# Fitting a nanobody to a dinitrogenase cofactor biosynthesis domain

A surface that mixes opposite charges with oily side chains poses a chemical problem: a binder must replace the water around polar groups while fitting closely against nonpolar ones. This site, on a bacterial dinitrogenase iron-molybdenum cofactor biosynthesis domain-containing protein, spread such a mixture across strands, loops and a helix.

All structures and changes in binding described here came from computation, and none was checked by experiment.

Target sequence: MRIAVVSSDKKVVNERFGTAKRFLIYEQTGNGLQFVGERASEPLIVEFFDRDMCEWIADIIQDCQKVYMTTICKAAERAIASRGITPVIYQGPIDQITL

Starting nanobody: QVQLQESGGGLVQAGGSLRLSCTASGRISSIRAMGWFRQAPGKEREFVATVFLSDGSTDYADSVKGRFTISRDNAKNTVYLQMNSLKPEDTAVYYCAATHAIEGREPRNYQYWGQGTQVTVSS

The predicted pose of the binder on its target:
């Protein structure tokens, strides 16, 4: 199982899906979560944000089964759901995530 | 979502050159890097080279530095691997790969893979 985590400090889940600048990717192992890598999710720098941005961000994590964030808007939730990704509302230490 | 098509493999004598090509299609706007991996019989897939699409920076395995050059053509969504001074130990199936990640050496960080193209270097 592969999961995506929204975090500014690599220690806690502390960011919203829509404003995250990166995703941290973990894989479940017999010994818990193993860090796999980081993917940049640069927000729109220009004055607009639309459904294409939510689809763009969802593609970045398309190989994950779950994503952990503090909040997620409905458009983003629909985009990740269409890719089989389950949003998990969570605020707290990454090392306390149970699958 | 993303399809990768390699070409350019073949048989070549030691000291020769080959140029591999890989064209990406589909939903490619969020791809951050493209690269090449290779797998010889009985061995694990190993990193060869990566190009980062944001700034064009490149990374190479030590075994190919100075002999191989990765480059890209943004207009064609194509990356190339120019392989010079080929050695018998370069014989492998070469795979094109693409990733959303900002690191490019680990195969497990790549989400999309081509079918592979055989490169055979005879002595």
């Amino acid at each position: 199982m592969r999961i995506a985590v929204v975090s500014s400090d690599k220690k806690v889940v502390n960011e919203r899906f829509g404003t995250a600048k990166r995703f941290l990717i973990y894989e479940q192992t017999g010994n818990g979560l193993q860090f796999v890598g980081e993917r940049a999710s640069e927000p729109l720098i220009v004055e607009f944000f639309d459904r294409d941005m939510c689809e763009w961000i969802a593609d970045i994590i398309q190989d994950c089964q779950k994503v952990y964030m503090t909040t997620i808007c409905k458009a983003a939730e629909r985009a990740i759901a269409s890719r089989g990704i389950t949003p998990v509302i969570y605020q707290g230490p990454i090392d306390q995530i149970t699958l | 979502q993303v399809q990768l098509q390699e070409s350019g493999g073949g048989l070549v004598q030691a000291g020769g050159s080959l140029r591999l090509s890989c064209t990406a299609s589909g939903r490619i706007s969020s791809i951050r890097a493209m690269g090449w991996f290779r797998q010889a019989p009985g061995k694990e897939r190993e990193f060869v080279a990566t190009v980062f699409l944001s700034d064009g920076s490149t990374d190479y395995a030590d075994s190919v530095k100075g002999r191989f050059t990765i480059s890209r053509d943004n207009a064609k969504n194509t990356v190339y691997l120019q392989m010079n001074s080929l050695k018998p130990e370069d014989t492998a199936v070469y795979y094109c790969a693409a990733t959303h990640a900002i690191e490019g050496r680990e195969p497990r960080n790549y989400q999309y893979w081509g079918q592979g193209t055989q490169v055979t270097v005879s002595s």

Numbering is sequential along each chain, not by an antibody scheme. The nanobody, the first running best, approached with its CDR1 and CDR3 loops. CDR1 lay by the target's helical Trp56, Asp59 and Ile60, while CDR3 reached that helix and the strand carrying Val36, Glu38 and Arg39.

## Candidate 1: arginine 32 to lysine, histidine 100 to lysine, tyrosine 112 to phenylalanine

Together these replacements scored below the running best. In CDR3, His100 had packed against the target's Arg39, Asp59 and Ile60 and hydrogen-bonded to the Asp59 backbone, while Tyr112 lay against its Gln62. CDR1's Arg32 had only grazed the target. No reliable pose emerged, and no single replacement could be blamed.

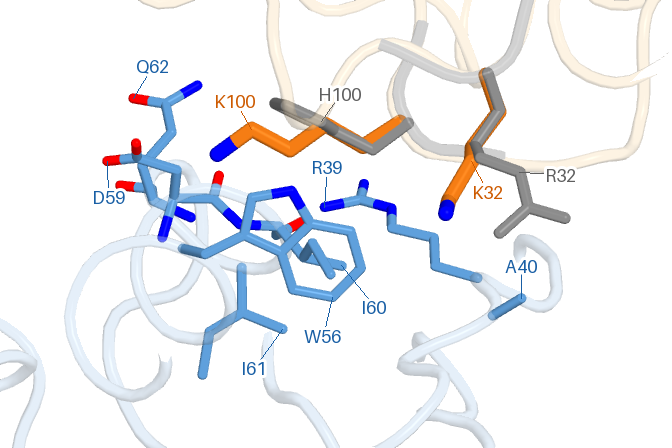
Arginine 32 and histidine 100 to lysine, laid onto the earlier pose near target Arg39, Asp59 and Ile60, with old side chains gray, new ones orange and target residues blue. The close-ups each come from a single predicted structure, whose polar contacts are dashed; the text counts only contacts that most of the models share.

## Candidate 2: histidine 100 to threonine

With threonine at CDR3 position 100, predicted binding was reduced, and the complex could not be modelled confidently. A short, branched side chain probably could not both span the target's Arg39 and Ile60 and reach the Asp59 backbone, as the histidine ring had.

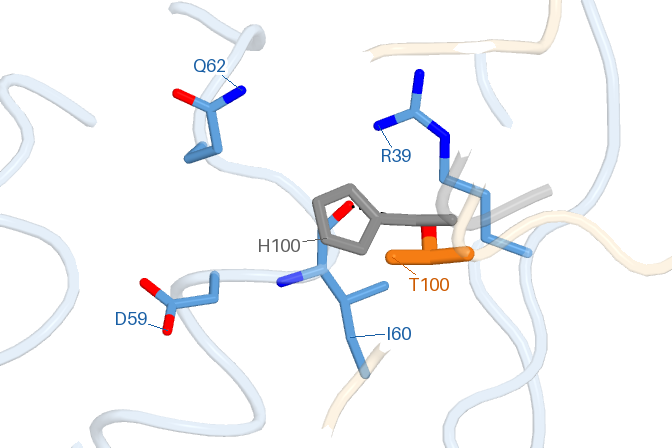
Histidine 100 to threonine, near target Arg39, Asp59 and Ile60.

## Candidate 3: serine 30 to glycine, histidine 100 to isoleucine, tyrosine 112 to histidine

This combination was a poorer predicted binder than the running best and had no dependable pose. Glycine removed the CDR1 side chain resting on the target's Trp56 and Ile60, isoleucine lacked His100's hydrogen-bonding ring, and histidine shrank the ring beside target Gln62. Any of these might have mattered.

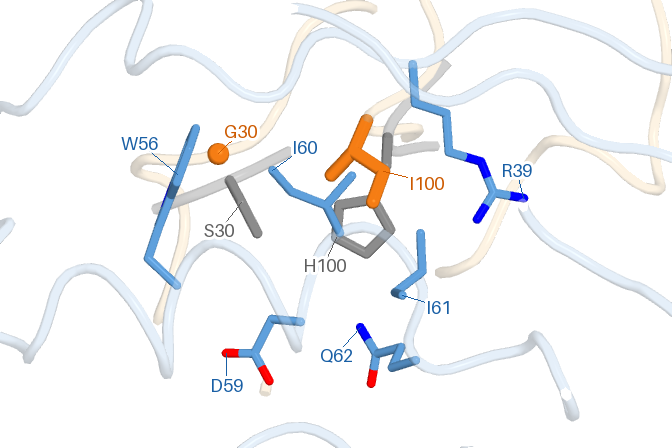
Serine 30 to glycine and histidine 100 to isoleucine, near target Arg39, Trp56 and Ile60.

## Candidate 4: serine 29 to aspartate

Aspartate at CDR1 position 29 scored above the running best and was carried forward. Serine had only brushed the target's Trp56. Aspartate packed against Trp56 and Arg51 and formed a salt bridge with the latter, which apparently outweighed the like charge of target Asp59 nearby. The binder's Arg108 also gained hydrogen bonds to target Gln34 and the Phe35 backbone, while His100 stopped packing against Asp59.

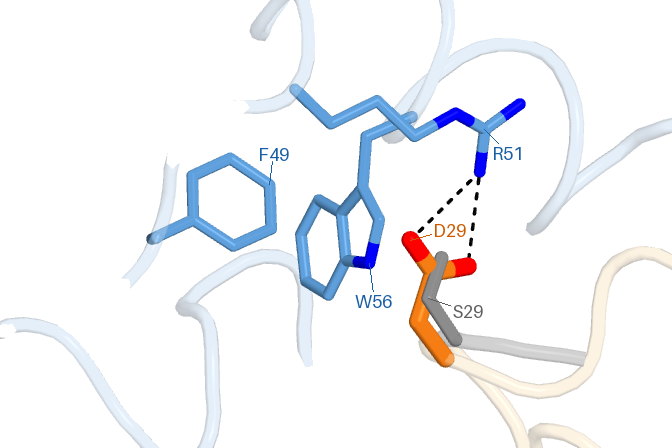
Serine 29 to aspartate, near target Arg51 and Trp56.

## Candidate 5: isoleucine 28 to valine

Predicted binding was essentially unchanged by this CDR1 replacement, which was not kept. Neither side chain touched the target consistently, so trimming a carbon probably mattered little. The binder's Arg108 lost its bond to the target's Phe35 backbone without evident cost.

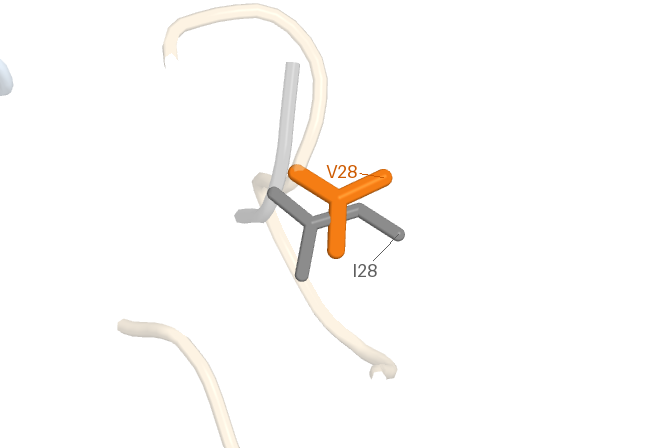
Isoleucine 28 to valine, with no target residue close enough to draw.

## Candidate 6: aspartate 29 to leucine, histidine 100 to phenylalanine, arginine 108 to aspartate

The candidate scored far below the running best and could not be placed reliably. Leucine could not keep the salt bridge to the target's Arg51, and phenylalanine lacked histidine's polar nitrogens. Aspartate reversed the charge of a CDR3 residue that had bonded to target Arg2, Gln34 and Phe35. Their separate effects remained unknown.

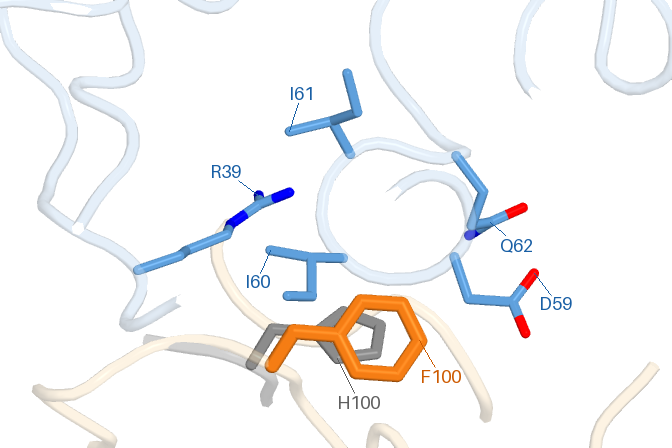
Histidine 100 to phenylalanine, near target Arg39, Asp59 and Ile60.

## Candidate 7: glutamine 111 to arginine

Arginine at CDR3 position 111 made a much poorer predicted binder, with no trustworthy pose. Glutamine had packed against the target's Arg39 and Asp63. A longer, positive side chain might have paired with Asp63, but crowding or repulsion beside Arg39 plausibly dominated.

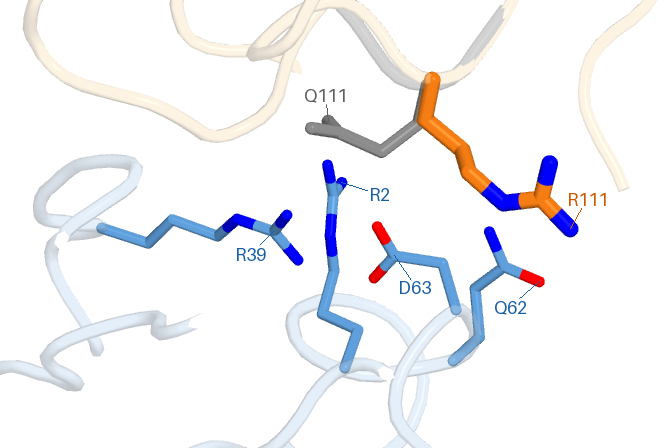
Glutamine 111 to arginine, laid onto the earlier pose near target Arg39 and Asp63.

## Candidate 8: arginine 27 to asparagine, histidine 100 to phenylalanine, glutamine 111 to glutamate

Predicted binding was greatly reduced, and the pose was uncertain. Asparagine removed CDR1's salt bridge to the target's Asp59, phenylalanine gave up His100's hydrogen-bonding ability, and glutamate put negative charge where glutamine had touched target Asp63. The loss could be assigned only to the set.

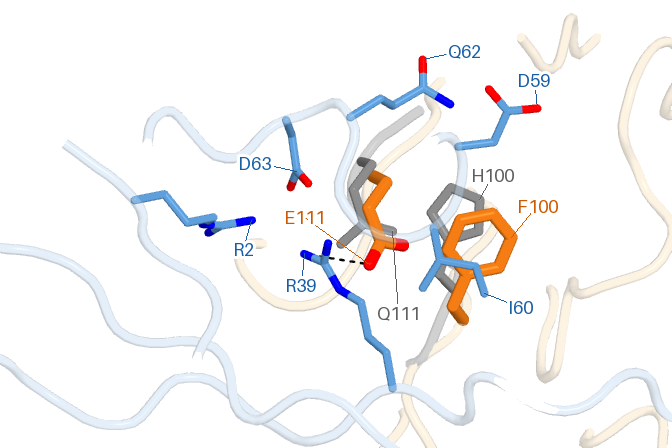
Histidine 100 to phenylalanine and glutamine 111 to glutamate, near target Arg39, Asp59 and Asp63.

## Candidate 9: serine 30 to asparagine

With asparagine at CDR1 position 30, predicted binding was improved, and this became the running best. Asparagine kept serine's packing against the target's Trp56 and Ile60 and added a hydrogen bond to the Trp56 backbone. Its slightly longer reach seemed to suit the helix. Elsewhere, the binder's Arg27 came to rest on target Arg51, and Arg108 lost its bond to target Gln34.

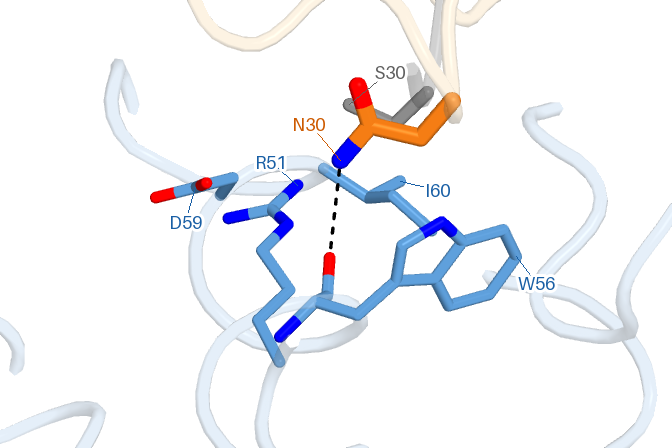
Serine 30 to asparagine, near target Trp56 and Ile60.

## Candidate 10: serine 54 to arginine

This CDR2 replacement scored about level with the running best and was set aside. Arginine packed against the target's Leu44, which serine had only skimmed, and the binder's Arg108 gained a salt bridge to target Glu27. Immobilizing a flexible side chain may have offset the added contacts.

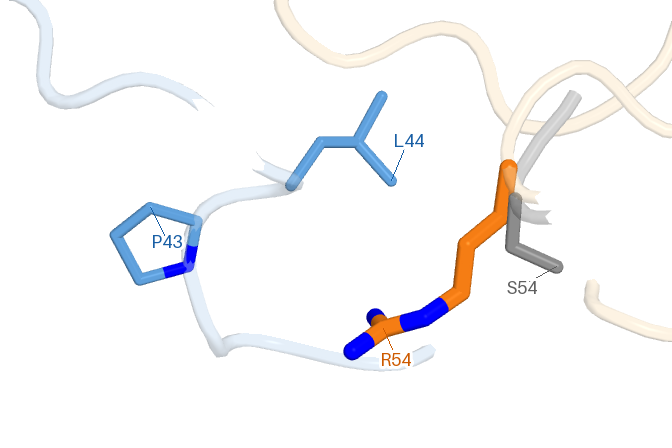
Serine 54 to arginine, near target Pro43 and Leu44.

## Candidate 11: arginine 27 to tyrosine, aspartate 29 to serine, alanine 101 to glycine

The result was a better predicted binder, and all three replacements were carried forward. In CDR1, Arg27 had formed a salt bridge with the target's Asp59 but sat near its positive Arg51 and Arg83. Neutral Tyr27 packed against Asp50 and Arg51 instead.

The binder's Ser29 gave up aspartate's salt bridge but packed against target Phe48 and Asp50, and hydrogen-bonded to Trp56 and to both the side chain and backbone of Asp50. The backbone of binder Ile28 also bonded to Asp50, and Arg108 paired with target Glu27. CDR3's Gly101, like alanine, hardly met the target.

Serine 29 had done little in the starting design, so its new role probably depended on its neighbors. No replacement could be credited alone.

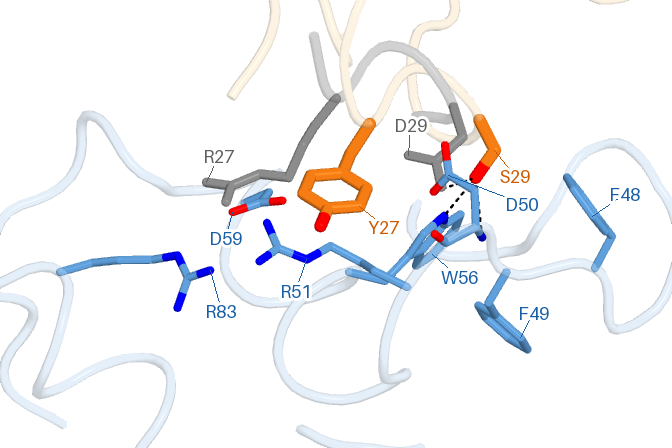
Arginine 27 to tyrosine and aspartate 29 to serine, near target Phe48, Asp50, Arg51 and Trp56.

## Candidate 12: tyrosine 27 to glycine, leucine 53 to phenylalanine, tyrosine 112 to glycine

Together these scored far below the running best, leaving no credible pose. Glycine 27 removed the ring lying on the target's Asp50 and Arg51. The binder's Leu53 in CDR2 and Tyr112 in CDR3 had made only glancing contact, but changing them could have reshaped their loops.

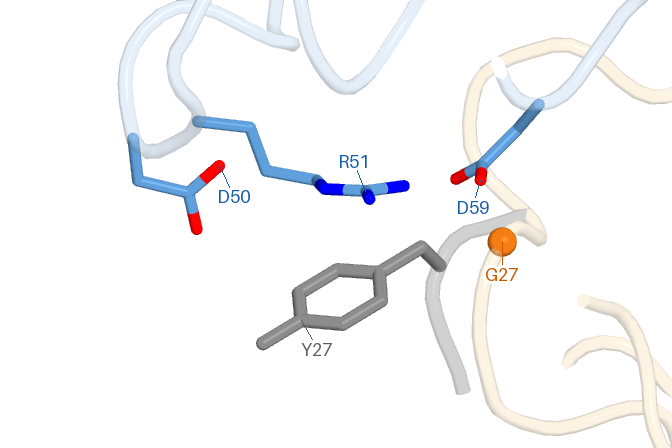
Tyrosine 27 to glycine, near target Asp50 and Arg51.

## Candidate 13: tyrosine 112 to leucine

Leucine at this CDR3 position greatly reduced predicted binding, and no pose was convincing. Tyrosine had only brushed the target's Asp59 and Gln62, so the contacts did not explain the loss. Its ring may have supported the loop itself.

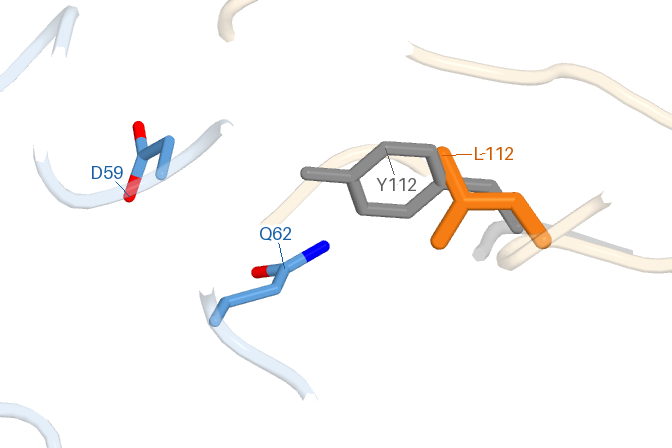
Tyrosine 112 to leucine, near target Asp59 and Gln62.

## Candidate 14: asparagine 30 to tryptophan

Tryptophan here in CDR1 gave a much poorer predicted binder that could not be confidently placed. Asparagine had fitted against the target's Trp56 and Ile60 while bonding to the Trp56 backbone. A spot that accepted serine and favored asparagine probably lacked room for an indole ring.

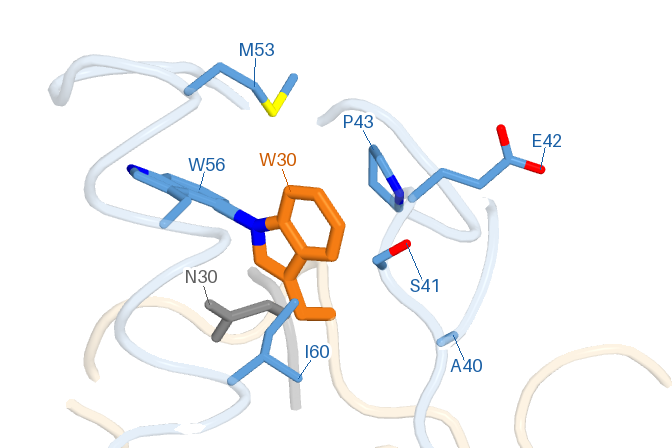
Asparagine 30 to tryptophan, near target Pro43, Trp56 and Ile60.

## Candidate 15: glutamine 111 to phenylalanine

This CDR3 replacement scored below the running best. Glutamine had packed against the target's Arg39, and phenylalanine also reached Gln62 and Asp63. The binder's Asn109 and Tyr112 gained hydrogen bonds, but His100 lost its packing on Arg39, and Ile102 and Arg108 lost backbone bonds to target Glu38 and Arg2. The ring seemed to win local contact by shifting CDR3 off its anchors.

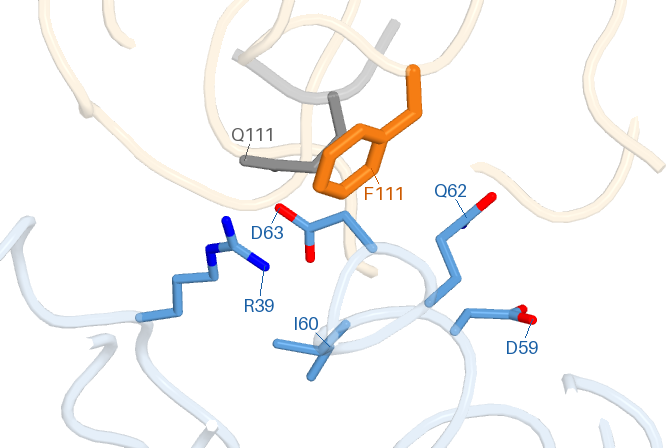
Glutamine 111 to phenylalanine, near target Arg39, Gln62 and Asp63.

## Candidate 16: glycine 26 to aspartate, isoleucine 28 to aspartate, arginine 32 to serine

With these CDR1 replacements, predicted binding was sharply reduced and the pose unresolved. Positions 26 and 28 had lain beside the target's Asp50, which new carboxylates could have repelled. Arg32 had by now bonded to the target's Glu42 backbone and packed against Leu44, probably beyond serine's reach. These causes could not be separated.

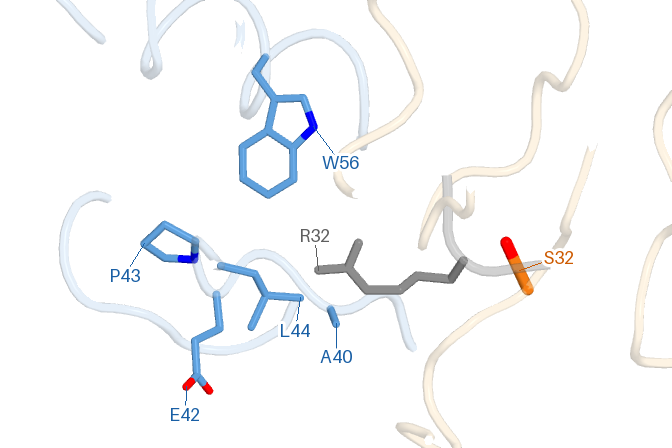
Arginine 32 to serine, near target Glu42 and Leu44.

## Candidate 17: serine 29 to leucine

Leucine at CDR1 position 29 scored far below the running best, without a reliable pose. It lacked serine's hydroxyl for bonding to the target's Asp50 and Trp56, and added bulk beside Phe48. Since serine and aspartate had each worked in their own settings, the position appeared to favor small polar groups.

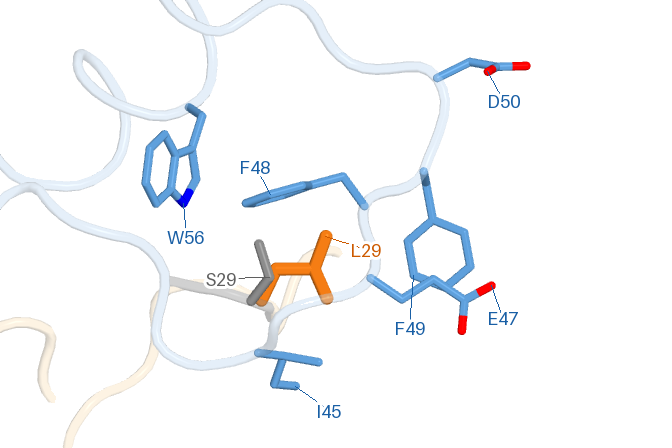
Serine 29 to leucine, near target Phe48, Asp50 and Trp56.

## The overall best

Candidate 11 was the best design, a far better predicted binder than the start, with a moderately confident interface. Its net replacements were arginine 27 to tyrosine, serine 30 to asparagine and alanine 101 to glycine.

Final nanobody: QVQLQESGGGLVQAGGSLRLSCTASGYISNIRAMGWFRQAPGKEREFVATVFLSDGSTDYADSVKGRFTISRDNAKNTVYLQMNSLKPEDTAVYYCAATHGIEGREPRNYQYWGQGTQVTVSS

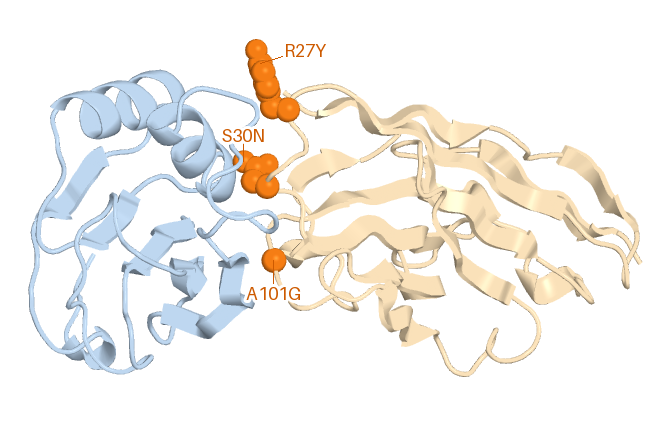
The final complex, with the target pale blue, the binder pale orange and side chains that differ from the start as orange spheres.

## What this target wants from a binder

In CDR1, the predictions favored small polar side chains: Ser29 against the target's Asp50 and Trp56, and Asn30 against its helix. Tyr27, lying on target Asp50 and Arg51, belonged to the best combination but was never tested alone. Arg32 reached the target's Glu42 and Leu44.

In CDR3, they favored keeping histidine at 100 between the target's Arg39 and helix, neutral glutamine at 111 and tyrosine at 112. Binder residues 102, 103, 108 and 109 held the target's strands, largely through hydrogen bonds involving backbone atoms.

The predictions argued against bulky hydrophobic groups at 29 or 30, threonine at 100, arginine or phenylalanine at 111 and leucine at 112. Added contact was not enough by itself, and the modelled interface favored a close polar fit that left CDR3's backbone bonds intact.